# Mutating a minibinder against an S24 family peptidase

The binder covers a surface of β-strands and flanking loops on its target, an S24 family peptidase from Betaproteobacteria. This surface offers an exposed strand edge, a hydrophobic patch and an arginine-rich loop. All structures and changes in binding described here come from computation, not experiment.

Target sequence: MNGAPTPAPTSACEGAESFALRVLGDSMAPEFTHGDIVVIEPDGRLGDGRFVLAWVNGEWTLRQLRGAPGAWRLEALDPRWPPQLLPDLAAVRGVVIQRARPGRRRETRHYP

Starting binder, 79 residues: MKKKKLTFIIFPDKDPKYGLRIIYDLEDKSAKVDKYSKNIKSVNEYKKDGKAYVEVITKKGKRWLFIFEGRTLFVDELN

Folding the sequences together gives this model.
């Protein structure tokens, strides 16, 4: 992913269309591994423990949202990626509602 | 009863340059690709056994199958 997210949905102004992205890299292994497809709901409910898509440092980043109002952070599941403190949730662009693993239907997972 | 259409923007490769937009109708159980990037060679939409299918062939020759069953997306790599 790069700093030109034009193909991504414009969720803030145009309604809550779901979209799907391919996971790159290992930061969220083993829950999300390279090549997984995640379905994002832009207006999904945010809260501690939710898996989220965020626009961070010029790229789309998949993380776990942790904390509470005034003390949010983004965490990778792999400890080699340090937590990132958030001043607010403006960088968070949606929640993961589904994981699909190509060719492995029985490993499909839904998130509330 | 309200009709529901879901729009999916999918990037089967690792780069947004290979995106496509699929409109999936939950009531009709049909899927249409209404827009796709120039890096996609072809798309083929069909229905089978109550499920909607979208087969995508990229210009690099990769073949993907997106399968819509109810509100669930399944994905297969065909090569």
């Amino acid at each position: 992913m790069n700093g030109a997210p034009t193909p991504a949905p414009t969720s803030a102004c145009e309604g809550a269309e779901s979209f799907a992205l391919r996971v790159l890299g290992d930061s969220m292994a083993p829950e999300f591994t390279h090549g997984d497809i995640v379905v994002i709901e832009p207006d999904g409910r945010l809260g501690d423990g939710r898996f989220v898509l965020a626009w961070v440092n010029g790229e789309w980043t998949l993380r776990q949202l942790r904390g509470a109002p005034g003390a949010w952070r983004l965490e990778a599941l792999d400890p080699r990626w340090p937590p990132q403190l958030l001043p607010d949730l403006a960088a968070v662009r949606g929640v993961v509602i589904q994981r699909a693993r190509p060719g492995r239907r029985r490993e499909t997972r839904h998130y509330p | 009863m309200k009709k529901k259409k879901l729009t999916f923007i999918i990037f089967p490769d690792k780069d947004p340059k290979y995106g496509l937009r699929i409109i999936y109708d939950l009531e009709d159980k049909s899927a249409k690709v209404d827009k796709y990037s120039k890096n996609i060679k072809s798309v083929n939409e069909y229905k089978k056994d109550g499920k909607a299918y979208v087969e995508v062939i990229t210009k690099k020759g990769k073949r993907w199958l997106f399968i819509f069953e109810g509100r669930t997306l399944f994905v297969d790599e065909l090569n």

Initially, binder strand 1 lies along target residues E17 to R22. Binder strand 7 covers the target's hydrophobic I37 and V39 and reaches the loop around P102 and R105.

## Round 1: D76E

D76E, in strand 7, gives a predicted gain. The aspartate only grazes target G103, whereas the glutamate hydrogen-bonds to its backbone and forms a salt bridge with target R105. The extra methylene probably brings the charge within reach. Elsewhere, binder T7 and F8 engage target S18, and binder R21 pairs with target E17. This design becomes the running best.

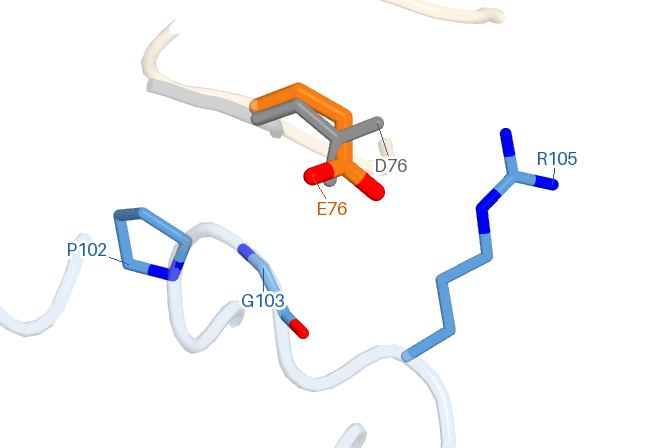
D76E beside target P102, G103 and R105, with the old side chain gray, the new one orange and target residues blue. Here and below, any dashes link polar atoms that lie close in one sampled model; a bond that most other predictions lack is treated as absent in the text.

## Round 2: F74V and E76Y

Together, F74V and E76Y cause a large predicted loss, and neither is kept. The mutant cannot be placed reliably on the target, so only the old contacts offer clues. Valine may be too short to replace the ring lying against target R105 and T108, and tyrosine lacks the charge for the R105 salt bridge.

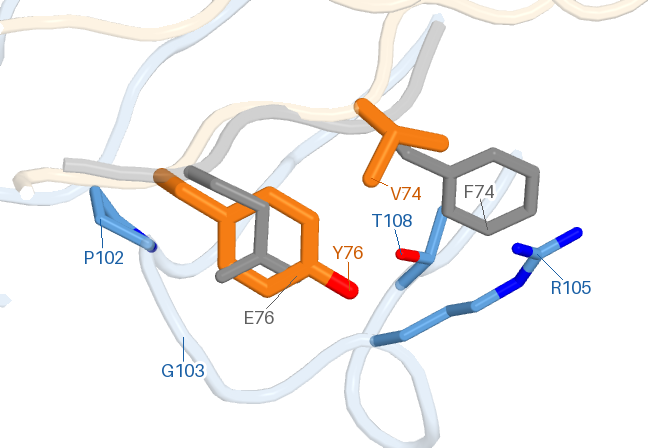
F74V and E76Y with target P102, G103, R105 and T108.

## Round 3: T7H, F11M and E77Y

A predicted loss follows T7H, F11M and E77Y. Histidine keeps contact with target E17 and adds a hydrogen bond, but methionine loses the phenylalanine's packing against target P7 and L21. Tyrosine stays against target P102 without the glutamate's salt bridge to target R22. Binder F8 also leaves target S18. These costs apparently outweigh a new salt bridge from binder K3 to target D43, and the running best stands.

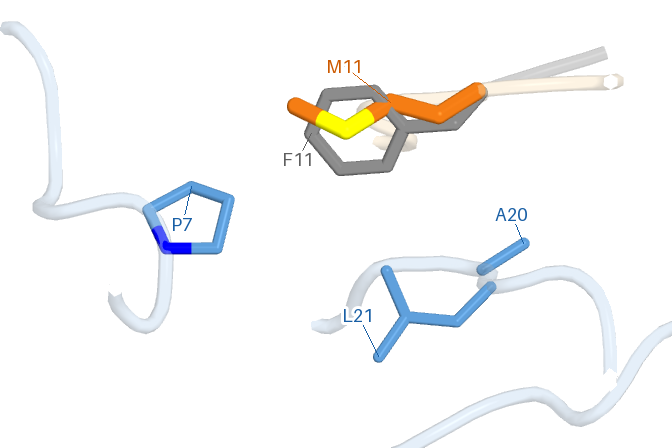
F11M near target P7, A20 and L21.

## Round 4: P12D, K51R and V75N

P12D, K51R and V75N bring a large predicted loss and are discarded. No dependable binding arrangement emerges. Binder V75 normally rests against target I37 and P102, with a backbone hydrogen bond to G103, and polar asparagine probably suits that nonpolar site poorly. The other mutations may contribute: aspartate replaces a rigid loop proline near target R22, and arginine retains a positive charge at a position close to target R105.

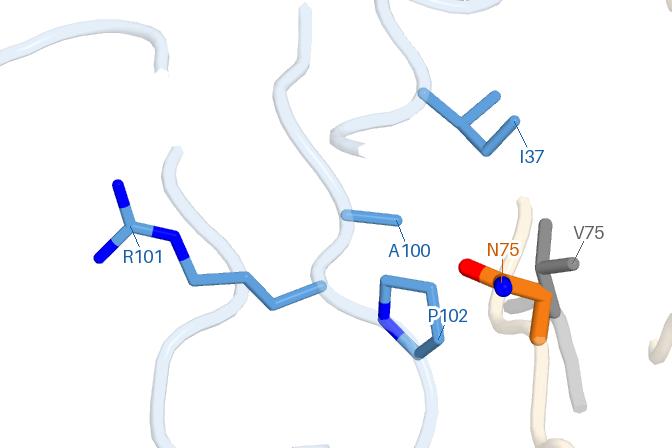
V75N among target I37, A100, R101 and P102.

## Round 5: F11L

On its own, F11L in strand 1 produces a predicted loss. Leucine merely brushes target R22, while phenylalanine sits against target P7 and L21. Hydrophobic character alone seems insufficient if those contacts go. The running best keeps F11.

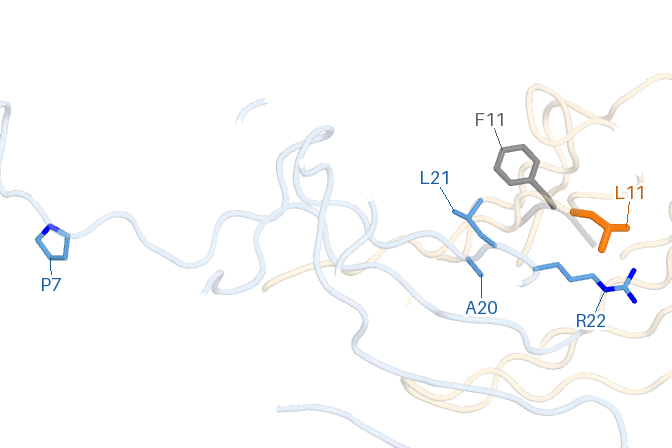
F11L with target P7, A20, L21 and R22.

## Round 6: K14M

The loop mutation K14M leads to a predicted loss and is dropped. Methionine settles against target R22 and L24, which lysine only skims, but binder E77 loses its packing with target P102. The added local contact may come at the expense of the fit along strand 7.

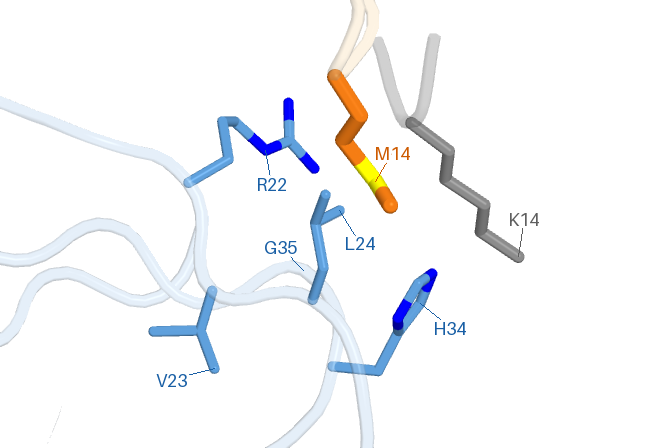
K14M beside target R22, V23, L24, H34 and G35.

## Round 7: R21H, F74N and E77W

With R21H, F74N and E77W, the predicted loss is large, and the running best is unchanged. The binder's placement becomes uncertain. The mutations remove the charged partners of target E17 and R22, along with the ring against target R105 and T108. Any of these removals could be responsible.

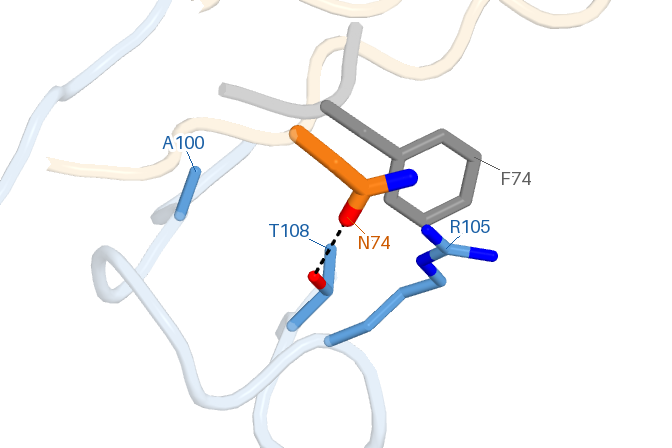
F74N near target A100, R105 and T108.

## Round 8: F74E

F74E alone results in a large predicted loss and is not retained. An acid might seem a natural partner for target R105, yet no convincing complex is modelled. Phenylalanine probably supplies a broad, flat surface for target R105 and T108 that an opposite charge cannot replace.

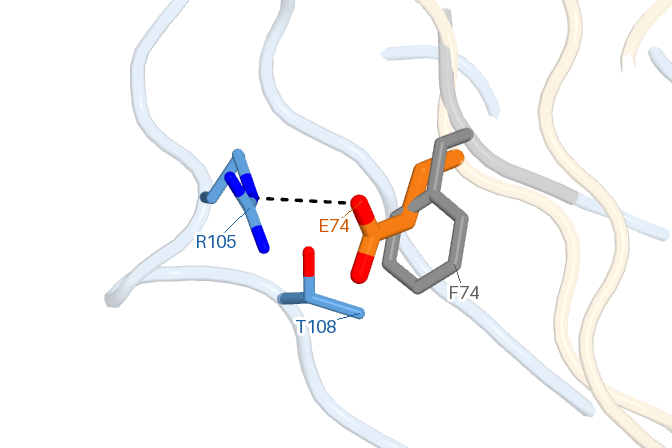
F74E beside target R105 and T108.

## Round 9: P12L

P12L, just after strand 1, yields a predicted loss. The position goes from marginal contact with target R22 to a backbone hydrogen bond, but binder F8 loses its packing against target S18. The local contact does not explain the outcome, though a disturbance along the strand might. Proline stays in the running best.

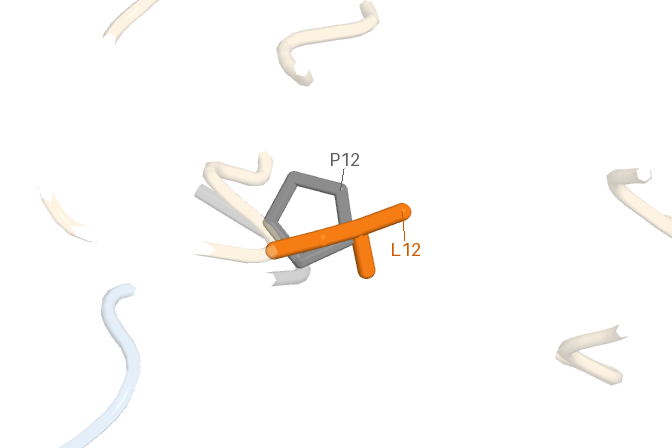
P12L, with no target residue near enough to be drawn.

## Round 10: L73Y

L73Y, in strand 7, incurs a large predicted loss and is set aside. Leucine lies against target V39 and makes a backbone hydrogen bond to target Q98, whereas the mutant has no well-defined position on the target. Tyrosine may be too bulky or too polar for this site.

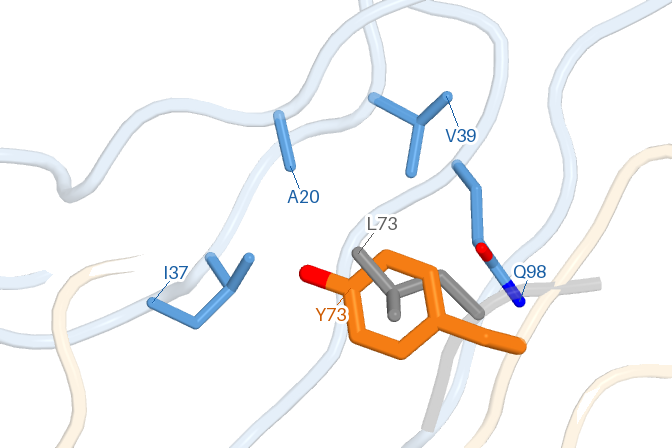
L73Y among target A20, I37, V39 and Q98.

## Round 11: P16S and G19A

Combining P16S and G19A produces a predicted gain, and both carry forward. Neither the loop position 16 nor position 19 in strand 2 contacts the target consistently, before or after. The contacts therefore leave the result unexplained, although an effect on the binder's own conformation is possible.

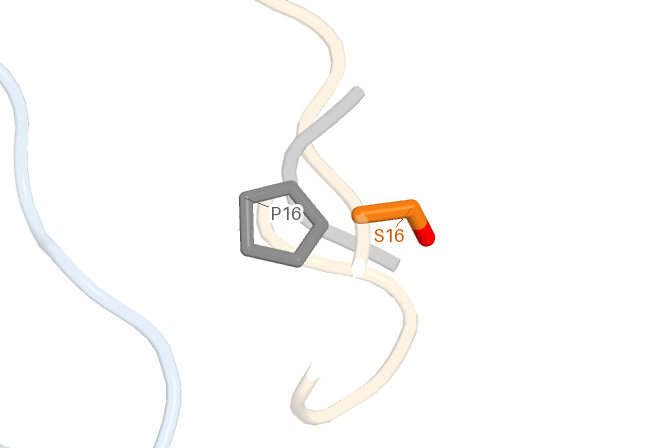
P16S, with no target residue within drawing distance.

## Round 12: F11Q, P12L and S16R

F11Q, P12L and S16R bring a predicted gain and enter the running best. The binder shifts on the target. Glutamine gives up the phenylalanine's contacts with target A4 and P5 but keeps L21, and its backbone now hydrogen-bonds to those of target A20 and R22. Leucine exchanges the backbone hydrogen bond that P12 by now makes to target R22 for light contact with R22 and I37. Arginine grazes target P5 and T6, and binder E77 loses its salt bridge to target R22.

Longer strand pairing is a plausible explanation, but no single mutation can be credited. P12L, unfavorable alone, is at least tolerated in this company.

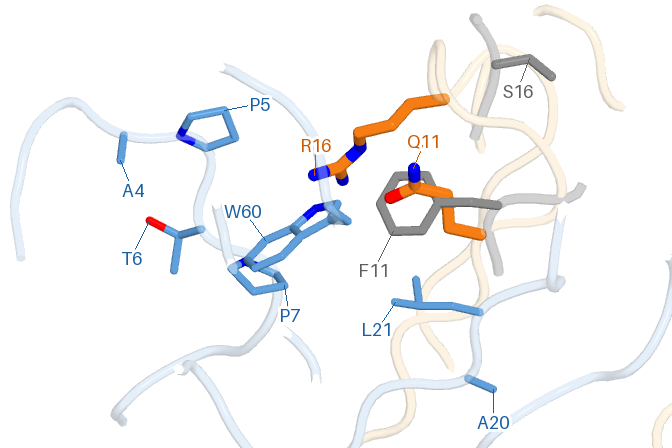
F11Q and S16R with target A4 to P7, A20, L21 and W60.

## Round 13: K14P

K14P registers a predicted gain and is kept. In the shifted complex, lysine forms a salt bridge with target E59, which proline trades for packing against target N2 and L24. Methionine also reaches L24 in round 6, without benefit, so proline's restraint of the loop or the altered binding geometry may make the difference.

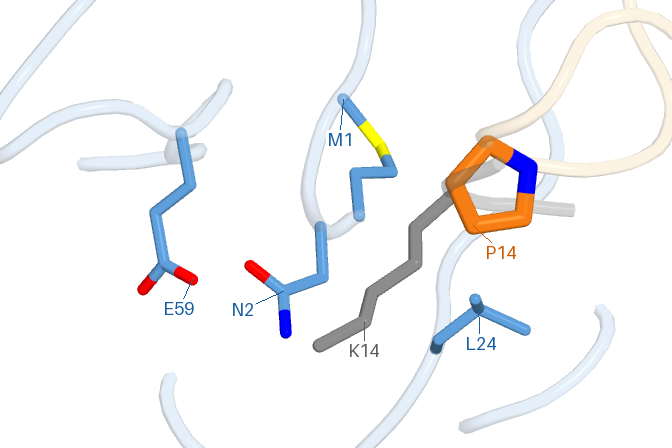
K14P near target M1, N2, L24 and E59.

## Round 14: F74E

Repeated on the updated running best, F74E again gives a large predicted loss and is rejected. This time glutamate is modelled against target R105 and T108, like phenylalanine, and even adds a hydrogen bond to T108. These contacts do not account for the loss. The aromatic surface may matter, or partly burying a carboxylate may be costly.

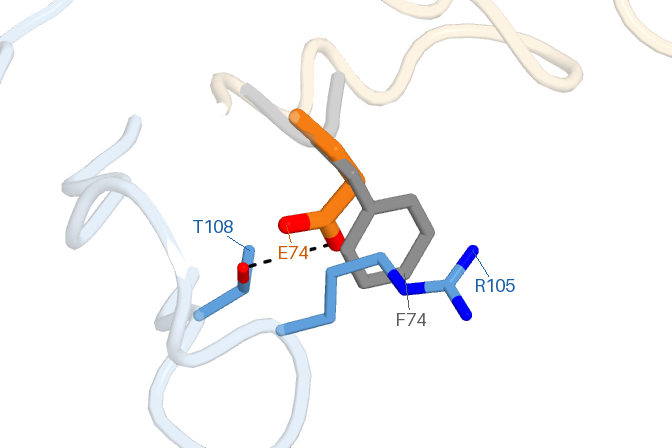
F74E with target R105 and T108.

## Round 15: F8N and L73N

A large predicted loss accompanies F8N and L73N, so neither carries forward. Binder F8 normally lies against target S18, and binder L73 against target V39, but the mutant cannot be positioned with confidence. Losing nonpolar surface on both strands is a likely cause, though the individual effects cannot be separated.

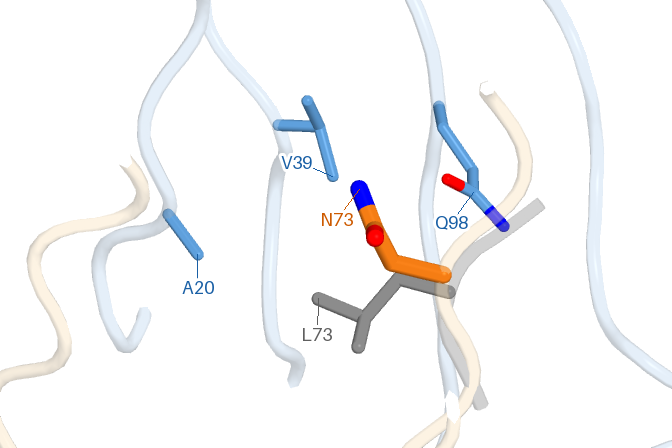
L73N beside target A20, V39 and Q98.

## Round 16: R16S and I67V

R16S and I67V amount to a predicted loss, leaving the running best in place. The loop's faint contact moves from target P5 and T6 to P7, while position 67 in strand 6 remains at the fringe of target R105. Binder I9 and R21 even gain contacts with target E17, so the interface offers no clear explanation.

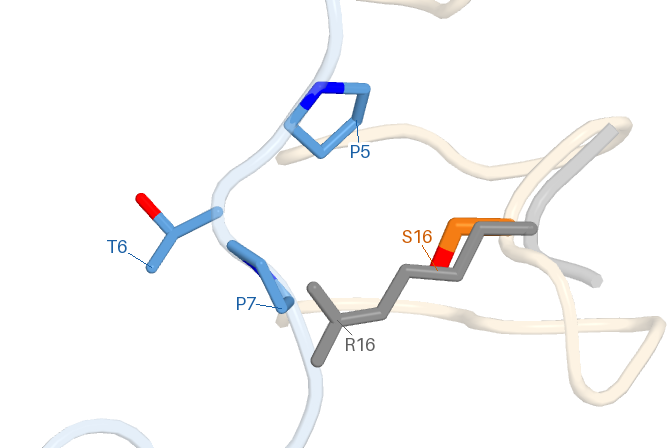
R16S near target P5, T6 and P7.

## Round 17: K5A, F8L and I9M

K5A, F8L and I9M, all in strand 1, leave predicted binding essentially unchanged and are not adopted. Position 5 has no lasting target contact in either form. Leucine keeps the phenylalanine's contact with target S18 and adds F19 and A20. Methionine, like isoleucine, pairs its backbone with target S18 and A20 and rests against F19. Preserved strand pairing probably explains the tolerance.

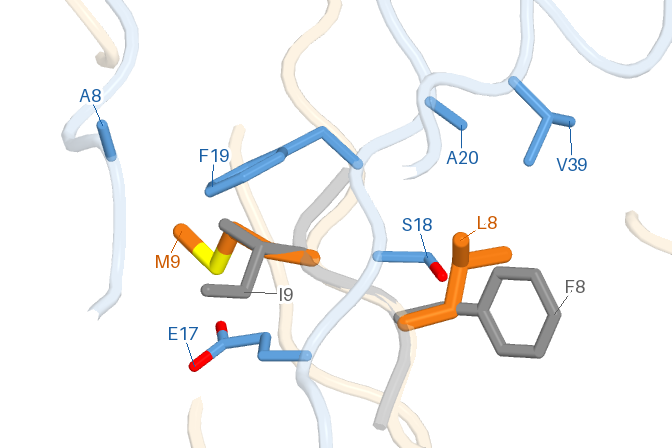
F8L and I9M with target A8, E17 to A20 and V39.

## The final design

The best design overall comes from round 13. It carries F11Q, P12L, K14P, P16R, G19A and D76E, and shows a large predicted gain over the start, with a confidently modelled interface.

Final binder: MKKKKLTFIIQLDPDRKYALRIIYDLEDKSAKVDKYSKNIKSVNEYKKDGKAYVEVITKKGKRWLFIFEGRTLFVEELN

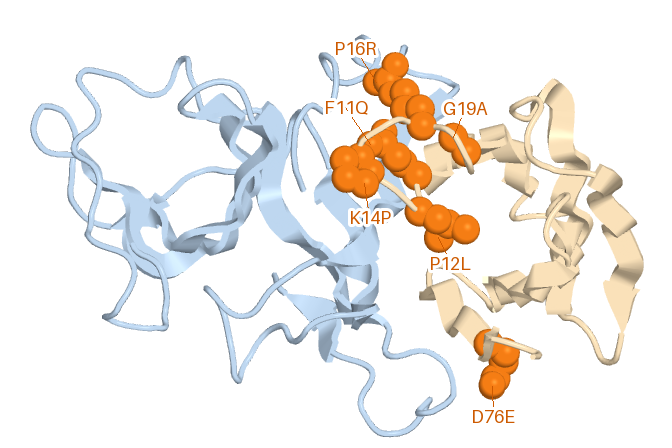
The final complex, with the target pale blue, the binder pale orange and side chains that differ from the start as orange spheres.

## What the target wants from a binder

The predictions favor a strand that pairs with the target's exposed edge, with binder positions 7, 9 and 11 making backbone hydrogen bonds along target A16 to R22. Positions 8 and 9 accept the alternative hydrophobic residues tried. The better variants at position 11, phenylalanine and glutamine, keep contact with target L21, and proline suits position 14 beside target L24.

Along strand 7, the predictions favor leucine at 73 against target V39, phenylalanine at 74 against target R105 and T108, and glutamate at 76 to pair with R105. Valine at 75 appears to suit target I37 and P102, although it is never varied alone. The clearest things to avoid are tyrosine at 73 and glutamate at 74. Combined mutations also argue against small or polar replacements across binder positions 73 to 75.